Designing a helical minibinder against an HxlR-type protein

The target was a bacterial protein with an HxlR-type helix-turn-helix domain, a fold known for binding DNA. The site spanned several helices and the neighbouring strands and loops, where arginine and lysine side chains lay among nonpolar patches.

Target sequence: MVNEAADDSEICCPSRLVLDRIGDKWSVLIVLNLGDGPKRFSELRGVLHHVTPKVLTYTLRGMERDGLLTRTVFAEVPPRVEYELTPLGHSLRPVMEPITTWAEEHVDEVLSLRKAHDTRSADEFAG

Starting binder sequence: SNFSKSELRELKSRLESKQDELEILLEPNLESEENDEEEERKYIQKMDATQSMLQVIRRRLAA

The two are predicted to dock like this:
């Protein structure tokens, strides 16, 4: 029986936390964009096209909870907030970079194959 | 009639700080079981308006 392994509801796999982070596009983009130093919330929103403030806030708080970045609030009026990778966050970059490199190297091919697929479907019904 | 680059940098700095302040104000909804959707929506609207102004200013400073 395919269900002889532990029930999904009972499986607690610590590495799944990390895999979920690697698979989250906003977390990947944040790690890559913080690689050259700290950034403010508005700077991250500026490079993360179409991210909403709620999604960005949730993602940053989750990454902070996971120890991948720190949030520093400078006591100014009004306050200044900066996000910066921790050493652990920096160590994640070499893991994420090959994934993004693959995506960048193959995006034109993927888009071309998608267009060919969509064109074949349209031509089959036009005829 | 255009703003100088120094005036644009000052406005950018003020709007960046405003966005940070709004993000701090949004945070309590993440830590509370009670969620005020009207207050959350109000902060998000202000954050989106602030970001739109920042994008225009950043584009002008890059030109």
């Amino acid at each position: 029986m395919v269900n002889e392994a532990a029930d999904d509801s009972e499986i607690c796999c610590p590495s799944r936390l990390v895999l979920d982070r690697i698979g989250d596009k906003w977390s990947v983009l944040i790690v890559l964009n913080l690689g050259d130093g700290p950034k403010r919330f508005s700077e991250l929103r500026g490079v993360l096209h179409h991210v909403t403030p709620k999604v960005l806030t949730y993602t940053l708080r989750g990454m902070e909870r996971d120890g991948l970045l720190t949030r520093t609030v400078f006591a100014e009026v009004p306050p200044r907030v900066e996000y910066e990778l921790t050493p652990l966050g920096h160590s994640l970059r070499p893991v994420m970079e090959p994934i993004t490199t693959w995506a960048e190297e193959h995006v034109d091919e993927v888009l071309s194959l998608r267009k060919a697929h969509d064109t074949r479907s349209a031509d089959e019904f036009a005829g | 009639s255009n703003f100088s680059k120094s005036e644009l940098r000052e406005l950018k700095s003020r709007l960046e700080s405003k966005q940070d302040e709004l993000e701090i104000l949004l945070e309590p909804n993440l830590e509370s079981e009670e969620n005020d959707e009207e207050e959350e929506r109000k902060y998000i609207q202000k954050m989106d308006a602030t970001q739109s102004m920042l994008q225009v200013i950043r584009r002008r400073l890059a030109a």

On the binder's first helix, Glu16 and Asp20 formed salt bridges with target Arg40, while Glu23 and Glu27 paired with target Arg61 and Arg71. On its second helix, Met47 rested against target Phe41 and Pro53, and Asp48 paired with target Arg45.

Every structure and binding effect here was computed, not measured. Each round introduced changes into the best binder so far, called the template.

1. E23F/L30Y/E40Q/Q55M made predicted binding far weaker. Binder Glu23 had bridged to two target arginines and hydrogen-bonded to target Tyr83, and binder Glu40 had paired with target Lys54. The variant could not be placed reliably on the target. Removing acids from a basic site was a plausible cause, but no single change could be blamed, and the starting design remained the template.

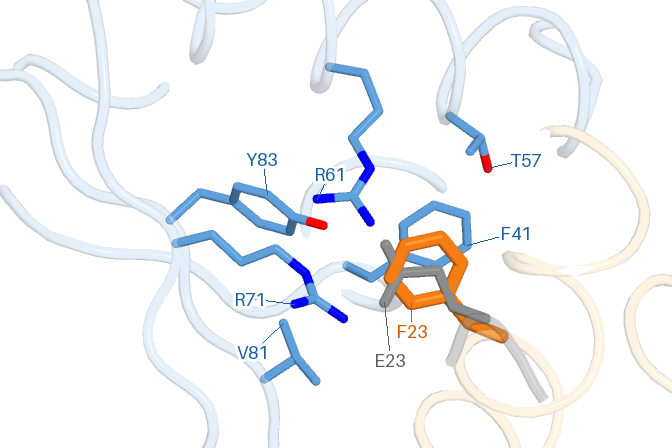
E23F is shown near target Phe41, Arg61, Arg71 and Tyr83, with the old side chain gray, the new one orange and target residues blue. The close-ups each come from a single predicted structure, whose polar contacts are dashed; the text counts only contacts that most of the models share.

2. With E16L/S17A/D20G/R58H, computed binding went down sharply. Binder Glu16, Ser17 and Asp20 had all made polar contacts with target Arg40, and binder Arg58 had hydrogen-bonded to target Ser42. No dependable binding geometry emerged, and the set was dropped. The target arginine had presumably lost its partners, and glycine may also have loosened the binder's helix.

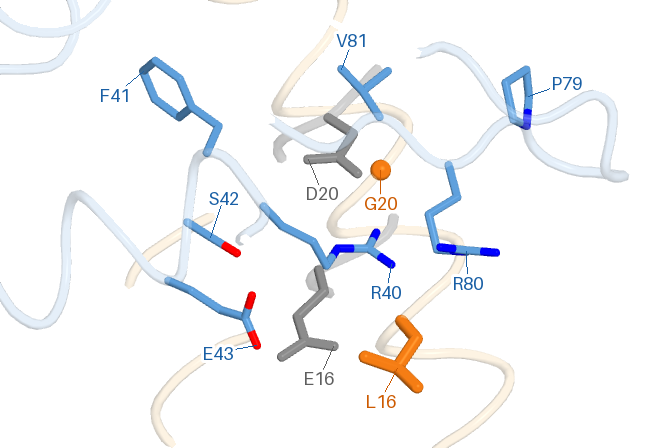
D20G and E16L are shown with target Arg40, Glu43, Arg80 and Val81.

3. S17I/L26K/M47F/D48N ranked far worse and was discarded. The model gave no trustworthy placement, leaving only the old contacts as clues. Phenylalanine may have fitted poorly where the binder's flexible Met47 had met target Phe41 and Pro53, and the new lysine added positive charge near a basic surface. The changes also removed the binder's hydroxyl beside target Arg40 and its charge beside target Arg45.

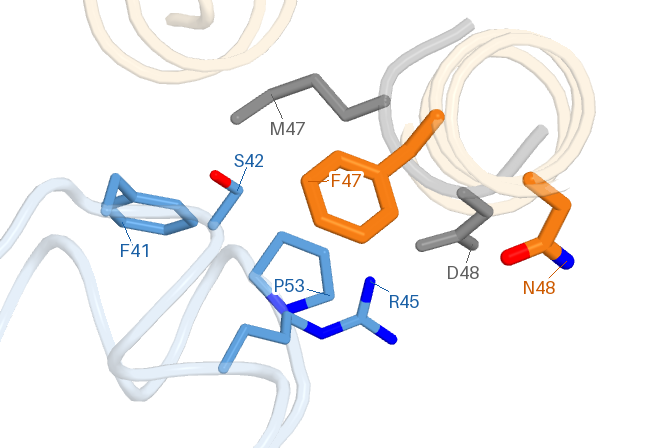
M47F and D48N appear beside target Phe41, Ser42, Arg45 and Pro53.

4. E21V/E31K was predicted to improve binding, and the variant became the template. Binder Val21 lay against target Pro79, as the glutamate had, while position 31 had no lasting contact before or after. A small nonpolar side chain may have suited the proline ring better than a charged one, although the two changes were not tested apart.

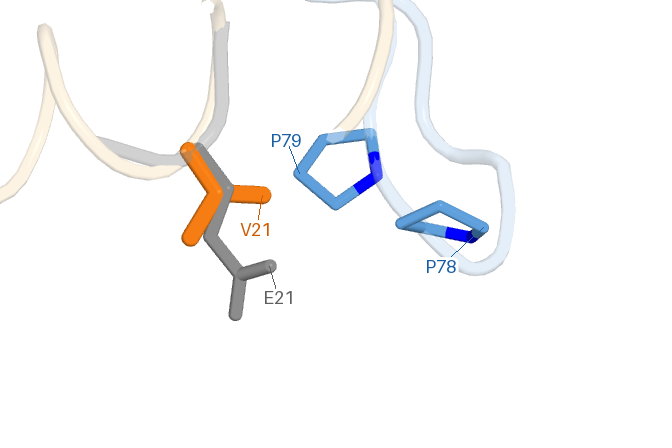
E21V is shown next to target Pro78 and Pro79.

5. After D48E/L54I, predicted binding was essentially unchanged, so the template stayed. The binder's longer Glu48 kept the salt bridge to target Arg45 and also reached target Pro53, while position 54 only grazed target Ser42 in either form. Binder Arg58 lost a hydrogen bond to that serine. Either acid seemed acceptable at position 48.

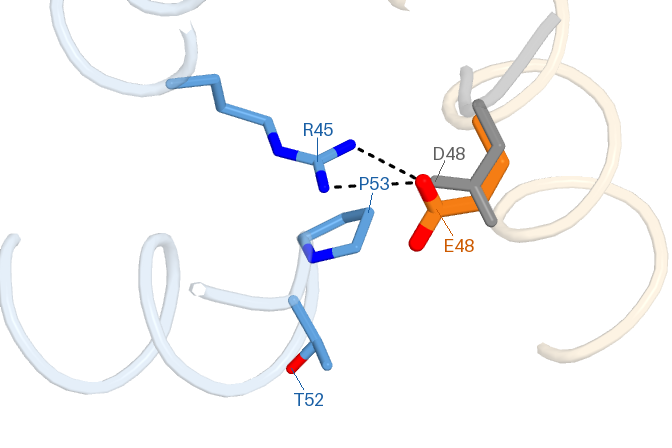
D48E is drawn with target Arg45, Thr52 and Pro53.

6. Computed binding went up with L26Y/N29F/E40D/Y43L, and all four changes were carried forward. Binder Leu26 had touched target Pro53, whereas Tyr26 lay against target Lys54 and Thr57. The binder's shorter Asp40 gave up the salt bridge to target Lys54, and binder Leu30 lost contact with that lysine too. Positions 29 and 43 made no steady contact. The source of the gain was unclear, but that salt bridge appeared dispensable.

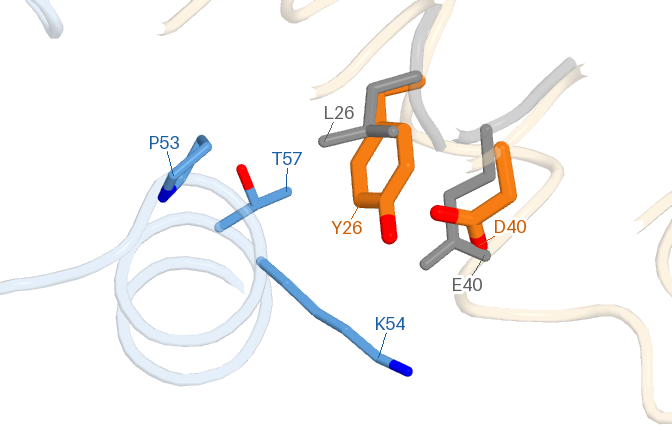
L26Y and E40D are shown with target Pro53, Lys54 and Thr57.

7. I44Q/Q55D gave stronger predicted binding and formed the next template. Binder Gln44 sat against target Pro53 just as isoleucine had, and Asp55, like the glutamine before it, only brushed target Gly46. These contacts did not explain the gain. Extra negative charge near a basic site was one possible contribution.

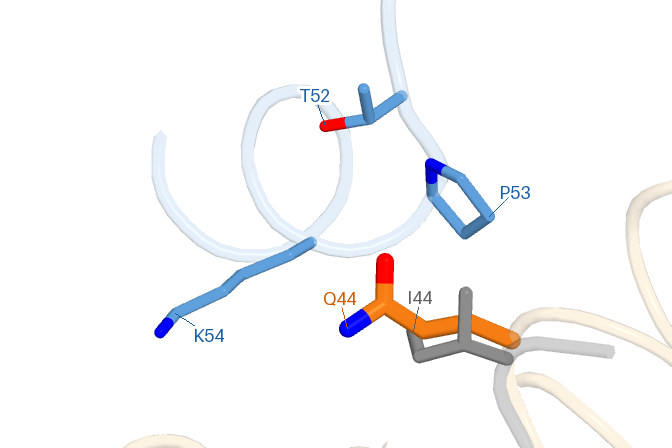
I44Q appears alongside target Thr52, Pro53 and Lys54.

8. E33G/D48N ranked about the same and was not kept. Binder position 33 lay in a loop without steady target contact. Binder Asn48 replaced the salt bridge to target Arg45 with a hydrogen bond and still touched target Pro53, suggesting that a neutral polar group could serve here.

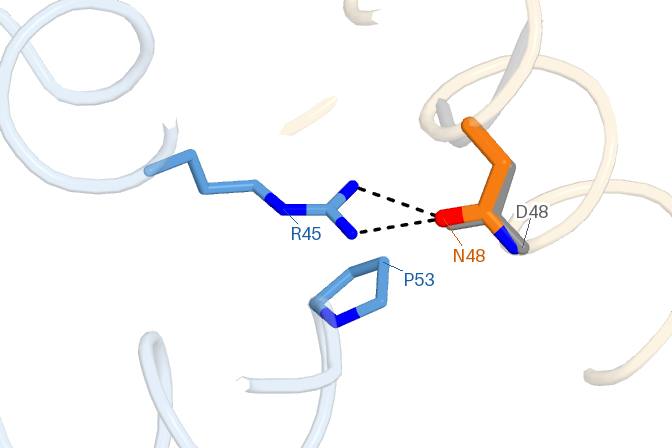
D48N is shown with target Arg45 and Pro53.

9. Predicted binding was reduced by E27T/D48N, and the template was retained. Binder Glu27 had formed a salt bridge with target Arg61, which the short, neutral threonine scarcely reached. Binder Glu23 also stopped packing against target Tyr83, while Asn48 again hydrogen-bonded to target Arg45. Since D48N had been tolerated in round 8, E27T was the likelier cause.

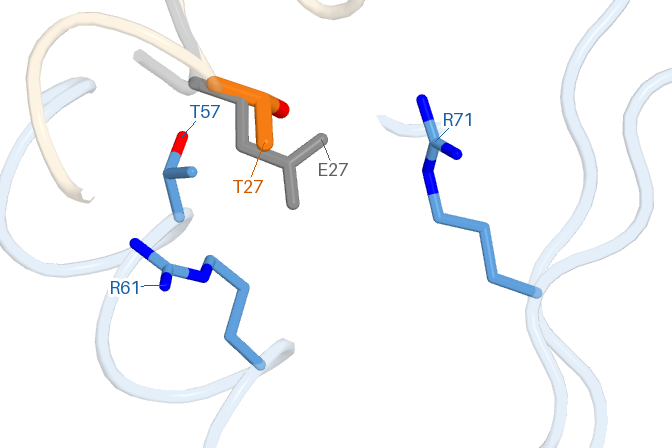
E27T is drawn near target Thr57, Arg61 and Arg71.

10. S17Y/D20K/E23K/Q51Y was predicted to impair binding severely and was rejected. Binder Asp20 and Glu23 had paired with target Arg40 and Arg61, so lysines there would probably have been repelled. The tyrosines replaced binder residues that had fitted against target Pro78, Ser42 and Arg45. With no reliable model of the new complex, the effects of charge and bulk could not be separated.

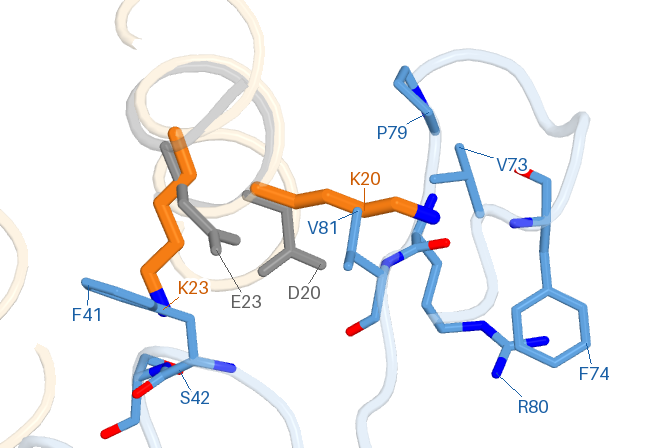
E23K and D20K, with the variant laid onto the template's pose, are shown near target Phe41, Ser42, Arg80 and Val81.

11. S13D/E27T ranked worse, leaving the template in place. Binder position 13 made no steady contact in either form. Thr27 touched target Arg61 this time but could not form a salt bridge, and binder Lys31 now lay near that same positive charge. Binder Glu23 again lost its packing against target Tyr83. Poorer charge pairing around the arginine was a reasonable explanation.

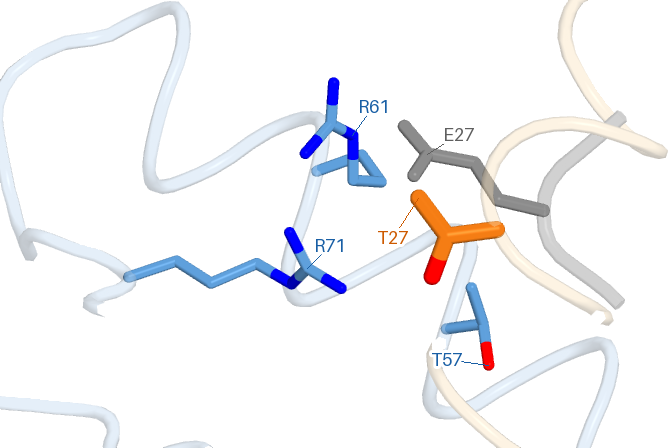
Target Thr57, Arg61 and Arg71 are shown around E27T.

12. With E27T/I57A, computed binding stayed roughly level, and the pair was not adopted. Binder Thr27 again touched target Arg61 without a salt bridge, and position 57 had no steady partner. Contacts shifted elsewhere: binder Asp20 and Leu30 gained packing against target Arg80 and Lys54, respectively, while binder Glu16 lost its bridge to target Arg40. Any cost of E27T thus seemed to depend on the accompanying change, for reasons the contacts left open.

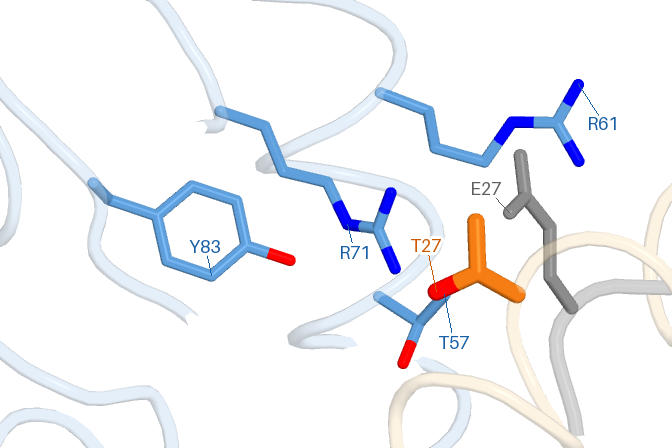
E27T appears with target Thr57, Arg61, Arg71 and Tyr83.

13. Y26L/Q44I restored two starting residues and left predicted binding about unchanged, so the template kept Tyr26 and Gln44. Both restored side chains touched target Pro53 and Lys54, and binder Asp40 gained a salt bridge to that lysine, while binder Leu30 lost contact with target Tyr58. The gains of rounds 6 and 7 therefore could not simply be credited to Tyr26 and Gln44.

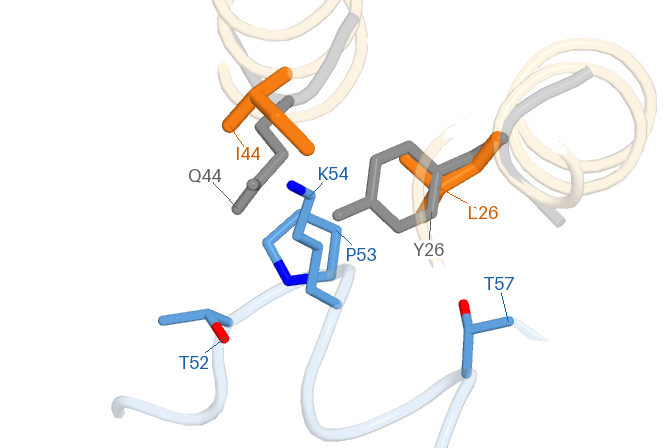
Y26L and Q44I are shown beside target Thr52, Pro53, Lys54 and Thr57.

14. E27D/M47Y sent computed binding far down and was discarded. Binder Asp27 kept the salt bridge to target Arg61 but no longer packed against it, and Tyr47 met target Phe41 and Pro53 as methionine had. Binder Gln19 and Leu30 lost contact with target Phe41 and Tyr58, respectively. As in round 3, a rigid ring at position 47 may have fitted badly, although neither round isolated it.

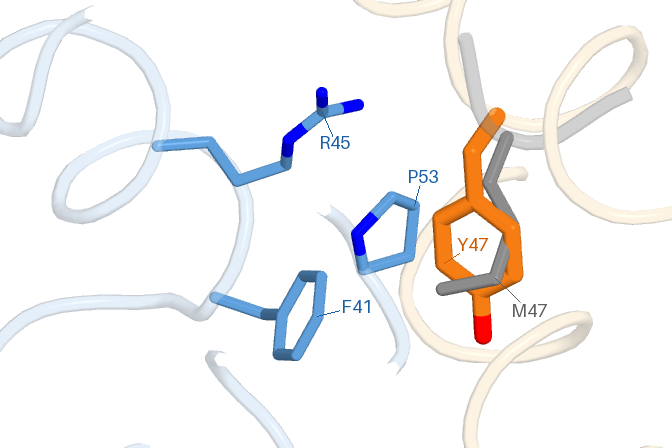
M47Y is drawn with target Phe41, Arg45 and Pro53.

15. For E23F/E27A, predicted binding was much weaker, and the template stood. Binder Phe23 packed broadly against target Phe41, Thr57, Val81 and Tyr83, while Ala27 hardly reached the target. The salt bridges from these positions to target Arg61 were gone, as was the hydrogen bond to target Tyr83. Added nonpolar contact apparently could not replace those polar interactions.

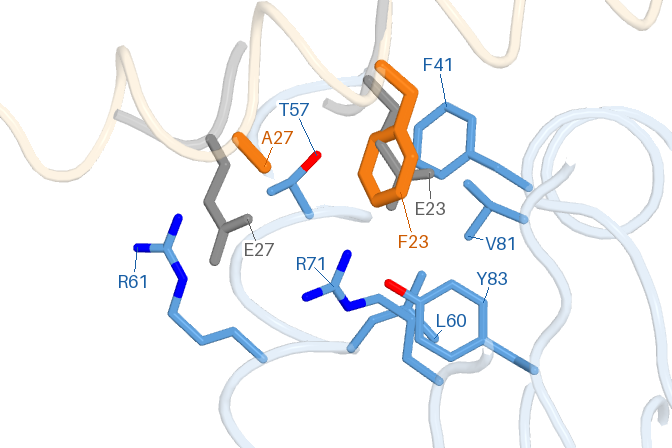
E23F and E27A are shown among target Phe41, Thr57, Arg61, Val81 and Tyr83.

16. E23Y/Q44N ranked worse and was set aside. Binder Tyr23 preserved the packing against target Phe41 and Tyr83, and even the hydrogen bond to the latter, but not the salt bridge to target Arg61. Binder Asn44 still touched target Pro53 and added target Thr52. The missing charge at position 23 was a likely cause, though packing also shifted elsewhere.

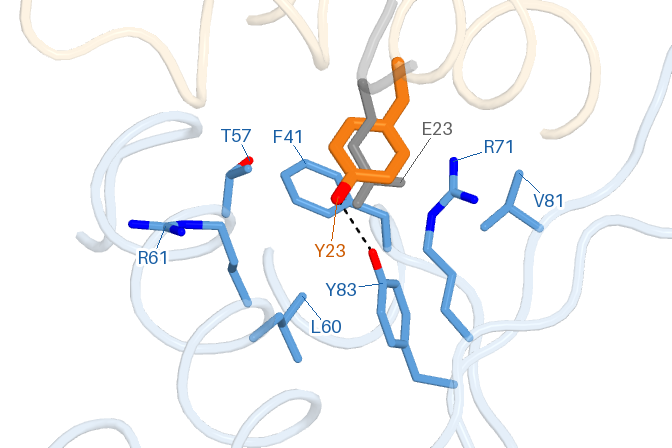
E23Y appears near target Phe41, Arg61, Arg71 and Tyr83.

17. E16K/E27L was predicted to impair binding and was not kept. Binder Lys16 traded the salt bridge with target Arg40 for one with target Glu43, relieving a close approach of like charges. However, Leu27 lost contact with target Arg61, and binder Arg58 lost its hydrogen bonds to target Ser42. The new charge pair seemed insufficient to offset these losses.

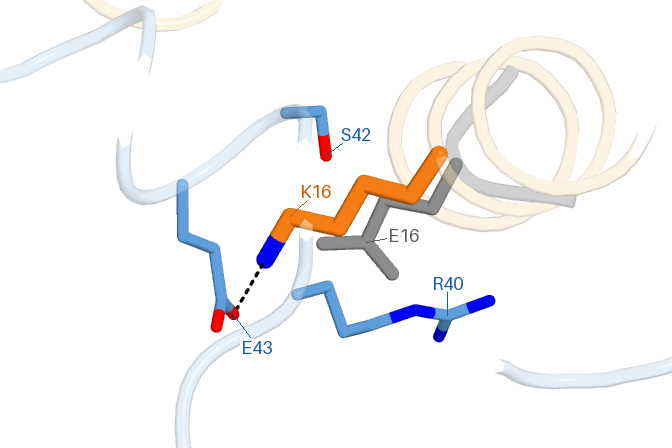
E16K is shown with target Arg40, Ser42 and Glu43.

The best design was the template from round 7, which carried E21V/L26Y/N29F/E31K/E40D/Y43L/I44Q/Q55D. It ranked far better than the start, and its interface was predicted with confidence.

Final binder sequence: SNFSKSELRELKSRLESKQDVLEILYEPFLKSEENDEEEDRKLQQKMDATQSMLDVIRRRLAA

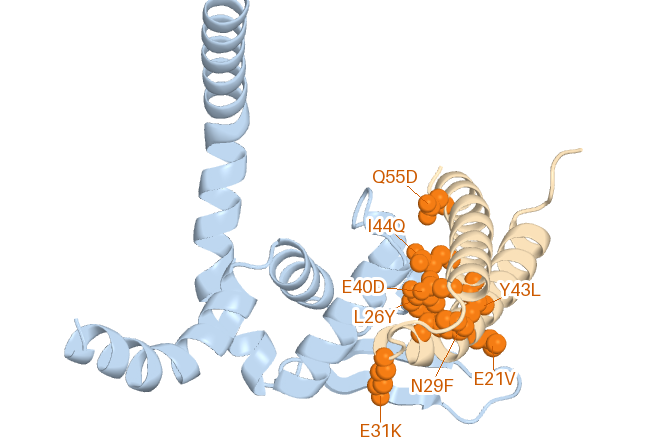
The final complex is shown with the target pale blue, the binder pale orange and side chains that differ from the start as orange spheres.

The predictions favored a binder with an acidic face on its first helix: Glu16 and Asp20 toward target Arg40, and Glu23 and Glu27 toward target Arg61. Every variant that replaced Glu23 ranked worse, as did most that replaced Glu27, though always alongside other changes. Beside these acids, the favored design set nonpolar Val21 and Ile24 against target Pro79, Leu30 against target Thr57 and Tyr58, and flexible Met47 against target Phe41 and Pro53. Binder Gln51 and Arg58 supplied hydrogen bonds to target Ser42.

There was more freedom at binder position 48, where either acid or asparagine could meet target Arg45, and at positions 26 and 44, while a salt bridge to target Lys54 appeared optional. The predictions argued against removing or reversing the first helix's interface charges, trading them for nonpolar bulk, or placing an aromatic ring at position 47.